The target was an archaeal NYN domain-containing protein.

Target sequence (residues unprefixed): MFEKFKGKLESIVKNRKDANLAVFVDGPNILRKELNVDLAEIKRLLSKYGKIKIGKVFLNQYANNKLIEAVVNQGFESVVTVGDIDVSMAADAVEAVYNPAVQAIAFVTRDSDFLPAIVKAKRNGKETIVVLVEESSAAALKNNADHVIVLKKS

Starting antibody Fv (heavy H: and light L:, each numbered sequentially): VH: EVQLVESGPGLVKPSETLSLTCTVSRFSIEEDLWTWIRQPPGKGLEWIGGIIIGRPSVYSSWAKSRVTISVDTSKNQFSLKLSSVTAADTAVYYCARKETPDYMITVQFDLWGQGTLVTVSS VL: DIQMTQSPSSLSASVGDRVTITCQSIKSSSSYDFGWYQQKPGKAPKLLIYEADNLESGVPSRFSGSGSGTDFTLTISSLQPEDFATYYCAGFHYHKTLWTFGQGTKVEIK

Folding the sequences together gives this model.
């Protein structure tokens, strides 16, 4: 009886199809020609963790209009930042950490500078996902996220 | 065959405004990143700032208080104004382009003008 | 306030020599795009390498770039007469949207 009841609780908690997912994409480090990364593929890989209810791609001031259109056409909000992207992305991620409608938070980045946001999300009971391109600085991110997706495996 | 040509006065008096224009040939200025870079005689390259049409200009930290970069789409030109010049502003001034691909960002400068020497002297 | 430091500031070499120039940034980050430029006297700079190790179209294969973190290298595998020039590294910080050039390395004939 206890094991049956425990199994039901685990099933309910792990039903990610009903979870609301916030996704934050570090555009300049991810959406580069040489990396050949596609937002549609990122959405597909993240779909098993929930529905994307908040999806933001952060871009610097040099993002061309066709890139911005492609981001929007994939259903993401483009956040074209004047100034420091790190600050803008961290602020929005922290807002999602305290949003009770959000159960899971995904960070799509190559940069360990966002590790504090991941730790804060975990401490506030959010499921954490990190999507990496397979960069040398991945170890700290891997050790602190609940789930890790690597786009280009060696 | 893209041509970037710098033009403007070669001599500017101290405390006045240095003003340069870059004329873009054979392509529309409405795309890509358009940039000013300078090189004092015998010294290295120094980034000033740049502009993409429809976006605020971006400047180096030293340039923010003295530099304005603007675009005139009807003439297919972009320009540099540097106020309150001193002898330290004597340099060869280059305009440069970075082609911004439709989907991905690469931000190094692939096309340069020939440069124009501006001397700040009484 | 990003600073790029090149080493050496100048070097003398003979045709056929392997030449190595290094560039160091103060802050390590994957948010940088690193490039290398060649400049001959009286001429505008020419892009050689972008994104640390990608050869620009039309640049001879004797040029190569490498490195990561704070340390980046331009290598000319067999120096040719037309390679005597000044070389600059350049860094762009994607998040801060700033360009910085190194101070240059002059490659002279021995």

All structures and binding effects here were computed, not measured, and may be mistaken.

## Step 1

We began with H:R55L and H:V58E in CDR-H2, whose contacts were unknown because the starting design could not be placed reliably. For this variant, we expected weaker binding than the start's. It could not be placed either, leaving the loss unexplained.

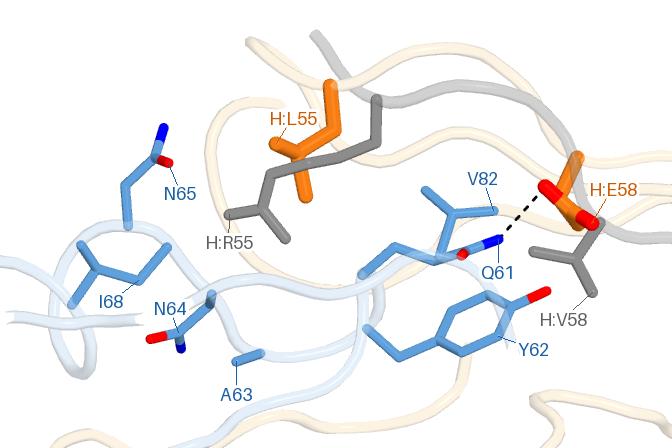
H:R55L and H:V58E near Q61, Y62 and N65, with old side chains gray, new ones orange and target residues blue. Each close-up shows one of several predicted models, with close polar atoms joined by dashes; the discussion ignores those that don't recur across predictions.

## Step 2

Next came L:T97A and L:W99F in CDR-L3, again with no known contacts. Swapped into the start, they boosted predicted binding, giving a new working design. A credible pose emerged, with L:A97 resting against Y62 and hydrogen-bonding to it through the backbone, while L:F99 made no lasting contact. Smaller side chains may have let the loop settle.

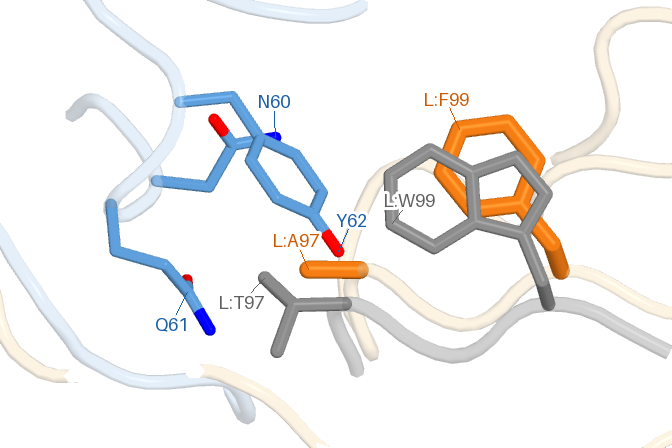
L:T97A and L:W99F near N60, Q61 and Y62.

## Step 3

H:V58S replaced a valine lying against Q61 and Y62, and L:S30N a CDR-L1 serine grazing N29, R110 and D111. Compared with the working design, this binder gained predicted affinity, and both swaps stayed. H:S58 kept the packing and added hydrogen bonds to Q61 and Y62, a plausible source of the gain. L:N30 only brushed N29 and R110.

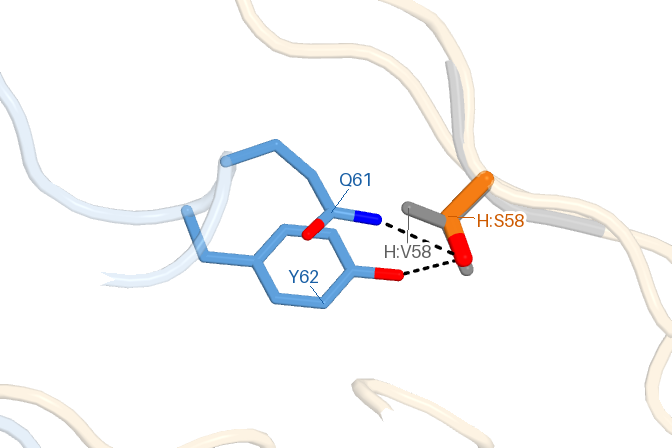
H:V58S beside Q61 and Y62.

## Step 4

This step combined H:T100S and H:V107M in CDR-H3 with L:K96L. The threonine had a backbone hydrogen bond to N64, the valine grazed Y62, and the lysine formed salt bridges with D84 and D86. We expected weaker binding than the working design's. H:S100 still bonded to N64 and H:M107 met Y62, but L:L96 merely leaned on D84. Losing the charge pairing probably hurt.

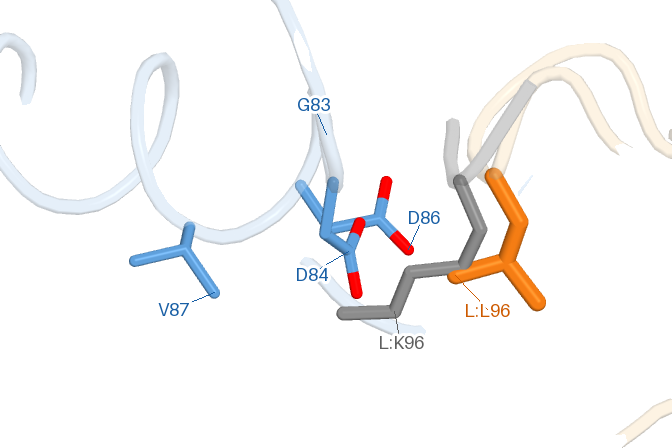
L:K96L near D84 and D86.

## Step 5

H:P101A, L:N54D and L:Y94R came together. The proline had a backbone hydrogen bond to N64, and the CDR-L2 asparagine skimmed E34. The tyrosine lay against P28 and R32, bonding to R32 and, through its backbone, N60.

The swaps greatly boosted predicted binding and joined the working design. L:R94 kept the packing and backbone bond and now bonded to N29, despite positive neighbours R32 and R110. H:A101 retained N64, L:D54 had no stable partner, and H:E31 in CDR-H1 newly engaged N64 and N65. The added polar contacts likely helped, though no swap could be credited alone.

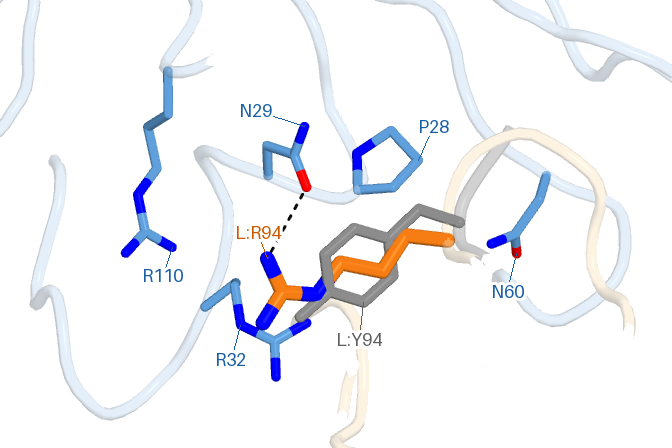
L:Y94R among P28, N29, R32, N60 and R110.

## Step 6

L:S31P replaced a serine hydrogen-bonded to N29 and D111, while L:R94S replaced the arginine on P28, N29 and R32. Against the working design, predicted affinity fell sharply. The proline lost contact, L:S94 kept only P28 and N60, and H:E31 let go of N64 and its N65 bonds. Stripping hydrogen bonds from N29 was a likely cause.

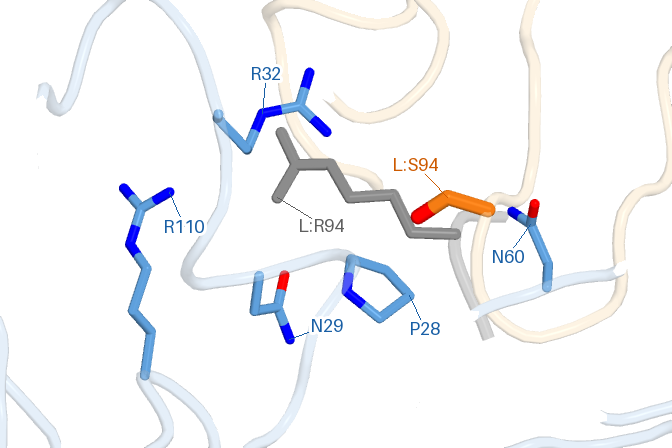
L:R94S near P28, N29 and R32.

## Step 7

The same L:R94S swap was paired with H:I52V, at a CDR-H2 residue touching Y62. We expected this variant to bind more weakly than the working design. Valine still reached Y62, but serine seemed too short for N29 and R32, and H:E31's bonds vanished again.

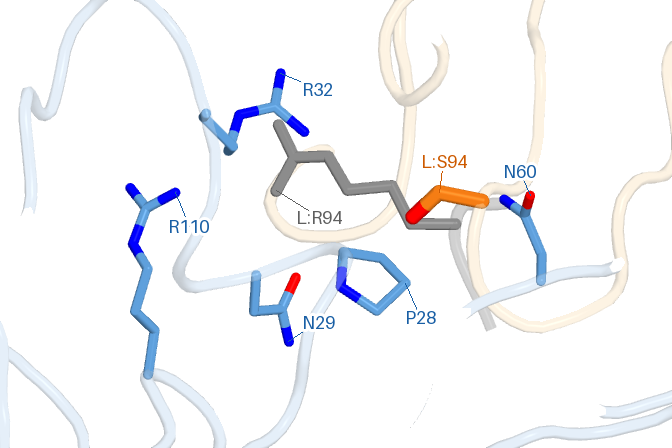
L:R94S with P28, N29, R32 and N60.

## Step 8

Here L:R94S accompanied H:M104F and L:K96T. The CDR-H3 methionine nestled among P28, L59, A63 and L67, pairing backbones with target L31, and the lysine bridged to D84. In the working design, these swaps severely impaired modelled binding. The pose shifted, H:F104 lay on Y62 instead, and the salt bridge disappeared. A rigid ring may not have fitted where flexible methionine did.

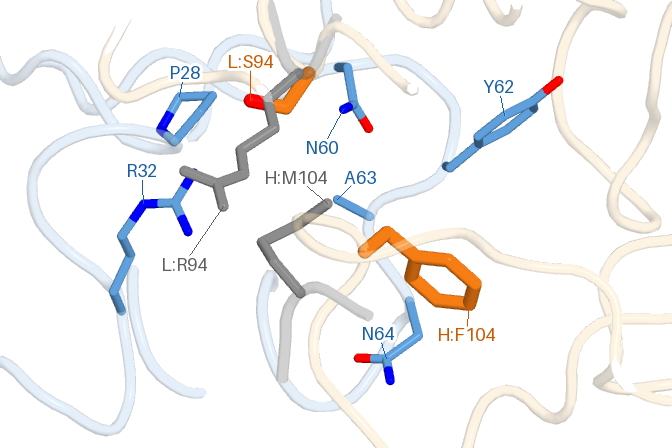
H:M104F and L:R94S near P28, R32 and Y62, with the old binder overlaid on the new pose.

## Step 9

We turned to H:R55M, H:S58D and L:S28T. The arginine touched Q61 and hydrogen-bonded to N65 and A63's backbone, H:S58 rested on Y62, and L:S28 had no regular partner. Relative to the working design, this binder showed a large loss of predicted affinity. H:D58 bonded to Q61 and Y62, but H:M55 offered only packing, on Q61, A63 and I68. Losing the bonds from H:R55 and H:E31 probably outweighed those gains.

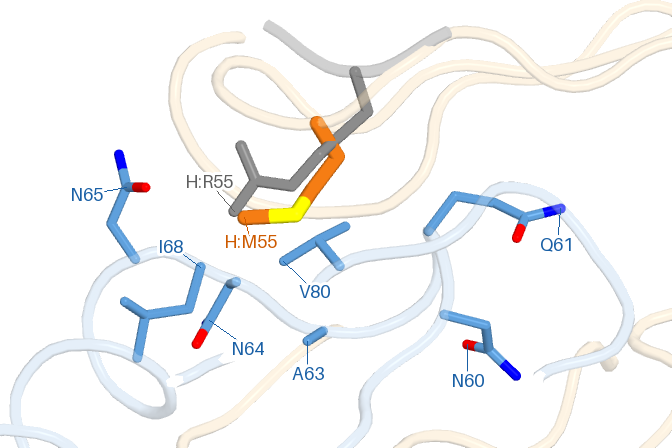
H:R55M near Q61, A63, N65 and I68.

## Step 10

H:M104F and L:R94S returned as a pair, replacing residues that both touched P28. We expected far weaker binding than the working design's. H:F104 lay against target L31 and R32, outside methionine's hydrophobic pocket, and L:S94 again missed N29. Those changes apparently sufficed even with L:K96 retained.

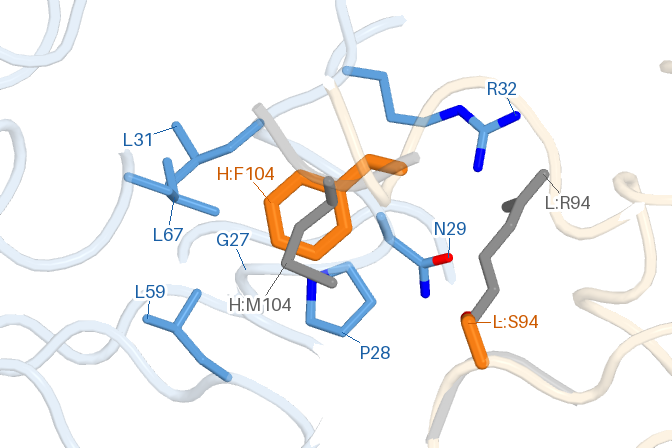
H:M104F and L:R94S near target P28, L31, R32 and L67.

## Step 11

H:T100E changed a threonine bonded to N64, and L:S31D the serine bonded to N29 and D111. Swapped into the working design, they strongly impaired predicted binding. H:E100 hardly reached N64, while L:D31 sat near D111 and D113, which probably repelled it.

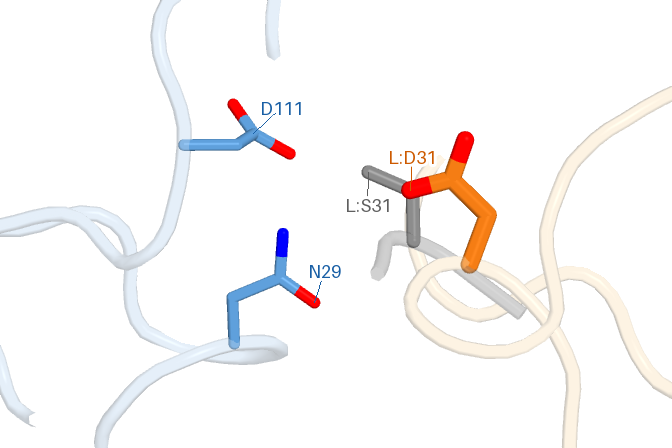
L:S31D beside N29 and D111.

## Step 12

H:I52V and L:K96T revisited the Y62 contact and the D84 salt bridge. Compared with the working design, this binder lost computed affinity. Valine kept Y62, but threonine touched D84 without complementing its charge, the likelier problem. H:E31's bonds also went.

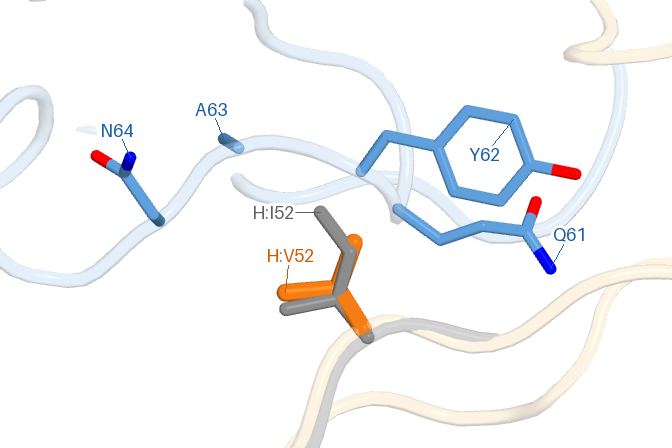
H:I52V near Y62 and N64.

## Step 13

H:E31F replaced the glutamate holding N64 and N65, and H:M104N the pocket methionine. For this variant, we expected much weaker binding than the working design's. H:F31 found no lasting partner, H:N104 only grazed target L31 and K33, and R32 lost its bonds to H:T106 and L:D33. Asparagine was presumably too short and polar for the pocket, and phenylalanine could not replace glutamate's hydrogen bonds.

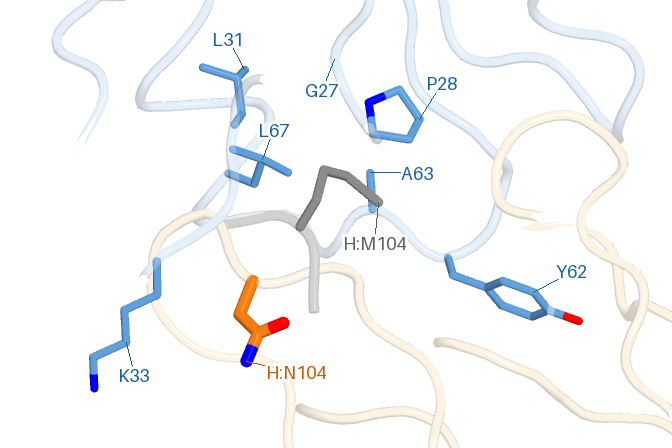
H:M104N near target P28, L31, K33 and L67.

## Step 14

H:E31L, H:I52L and L:S31D altered the partners of N65, Y62 and D111, respectively. In the working design, they greatly weakened predicted binding. H:L52 touched Y62 and N64, but H:L31 disengaged. L:D31 kept N29 while facing D86, D111 and D113, again suggesting repulsion.

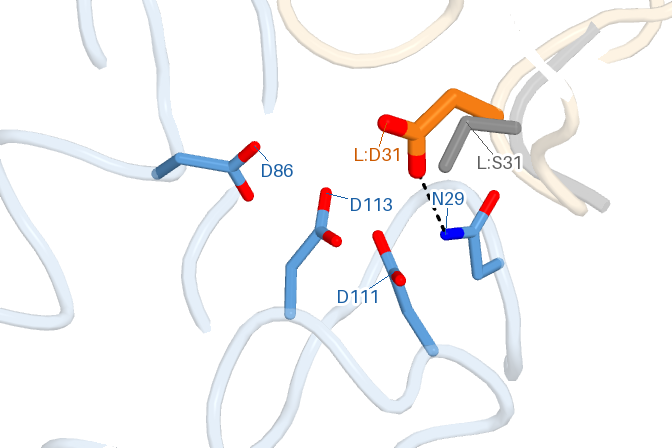
L:S31D among N29, D86, D111 and D113.

## Step 15

Then came H:A101I, L:S28T and L:A97I. H:A101 bonded to N64 through its backbone, L:S28 had no consistent contact, and L:A97 brushed N60, Q61 and Y62. Predicted affinity dropped far below the working design's. No reliable pose remained, so crowding by the branched isoleucines was only a guess.

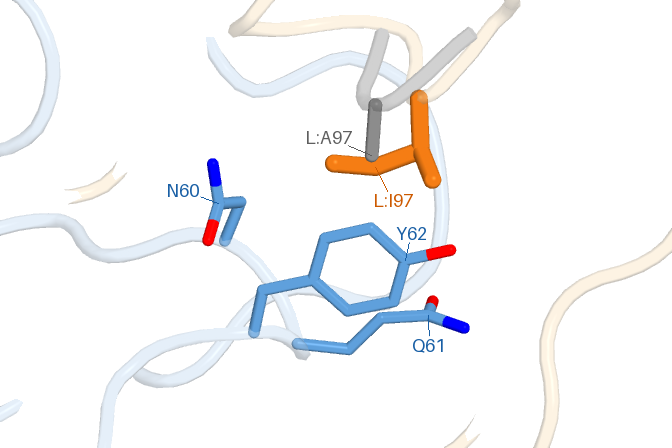
L:A97I near N60, Q61 and Y62.

## Step 16

H:L33Y changed a CDR-H1 leucine lying on Y62, and H:T106I a threonine hydrogen-bonded to R32. We expected far weaker binding than the working design's. Tyrosine added a bond to Y62, but isoleucine only skimmed R32 and E34, and H:E31's bonds were lost. Either the missing threonine hydroxyl or the larger ring could have been responsible.

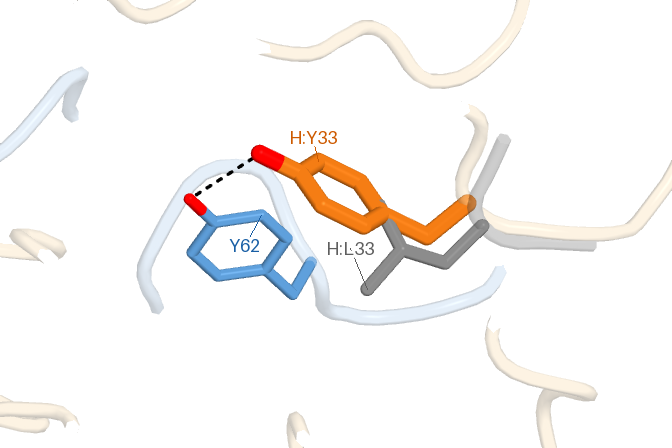
H:L33Y beside Y62.

## What the target wanted

The best design emerged at step 5, carrying H:V58S, H:P101A, L:S30N, L:N54D, L:Y94R, L:T97A and L:W99F. It was predicted to bind far better than the start, with a confidently modelled interface.

Final sequence: VH: EVQLVESGPGLVKPSETLSLTCTVSRFSIEEDLWTWIRQPPGKGLEWIGGIIIGRPSSYSSWAKSRVTISVDTSKNQFSLKLSSVTAADTAVYYCARKETADYMITVQFDLWGQGTLVTVSS VL: DIQMTQSPSSLSASVGDRVTITCQSIKSSNSYDFGWYQQKPGKAPKLLIYEADDLESGVPSRFSGSGSGTDFTLTISSLQPEDFATYYCAGFHRHKALFTFGQGTKVEIK

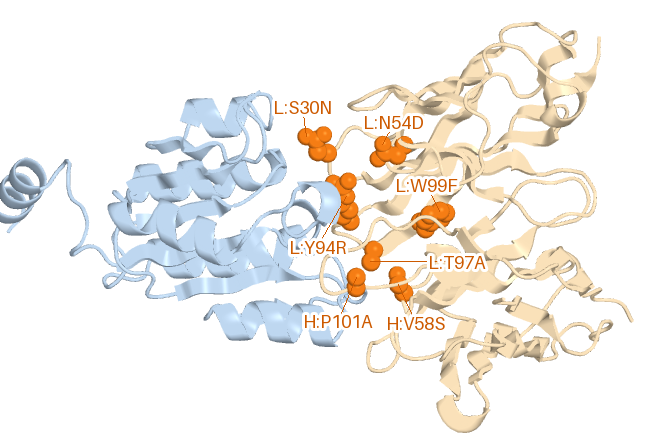
The whole final complex, target pale blue and binder pale orange, with side chains differing from the start as orange spheres.

Because swaps came in groups, the lessons for single positions remained inferences. The predictions favored flexible, hydrophobic methionine at H:104 in the P28, L59, A63 and L67 pocket, arginine at L:94 reaching N29, and lysine at L:96 opposite D84. They favored hydrogen-bonding side chains at H:E31 and H:R55 around N65, H:T106 at R32, and L:S31 at N29 and D111. Around Y62, they preferred aliphatic H:L33 and H:I52 with small residues at H:58 and L:97. Though never varied, L:H95 also carried the interface at D26, N29 and I85, as did L:D33 and L:E51 through salt bridges to R32.

The predictions argued against an acid or proline at L:31, an aromatic or short polar residue at H:104, extra bulk at H:101 and L:97 together, and trading those charged or hydrogen-bonded contacts for packing alone.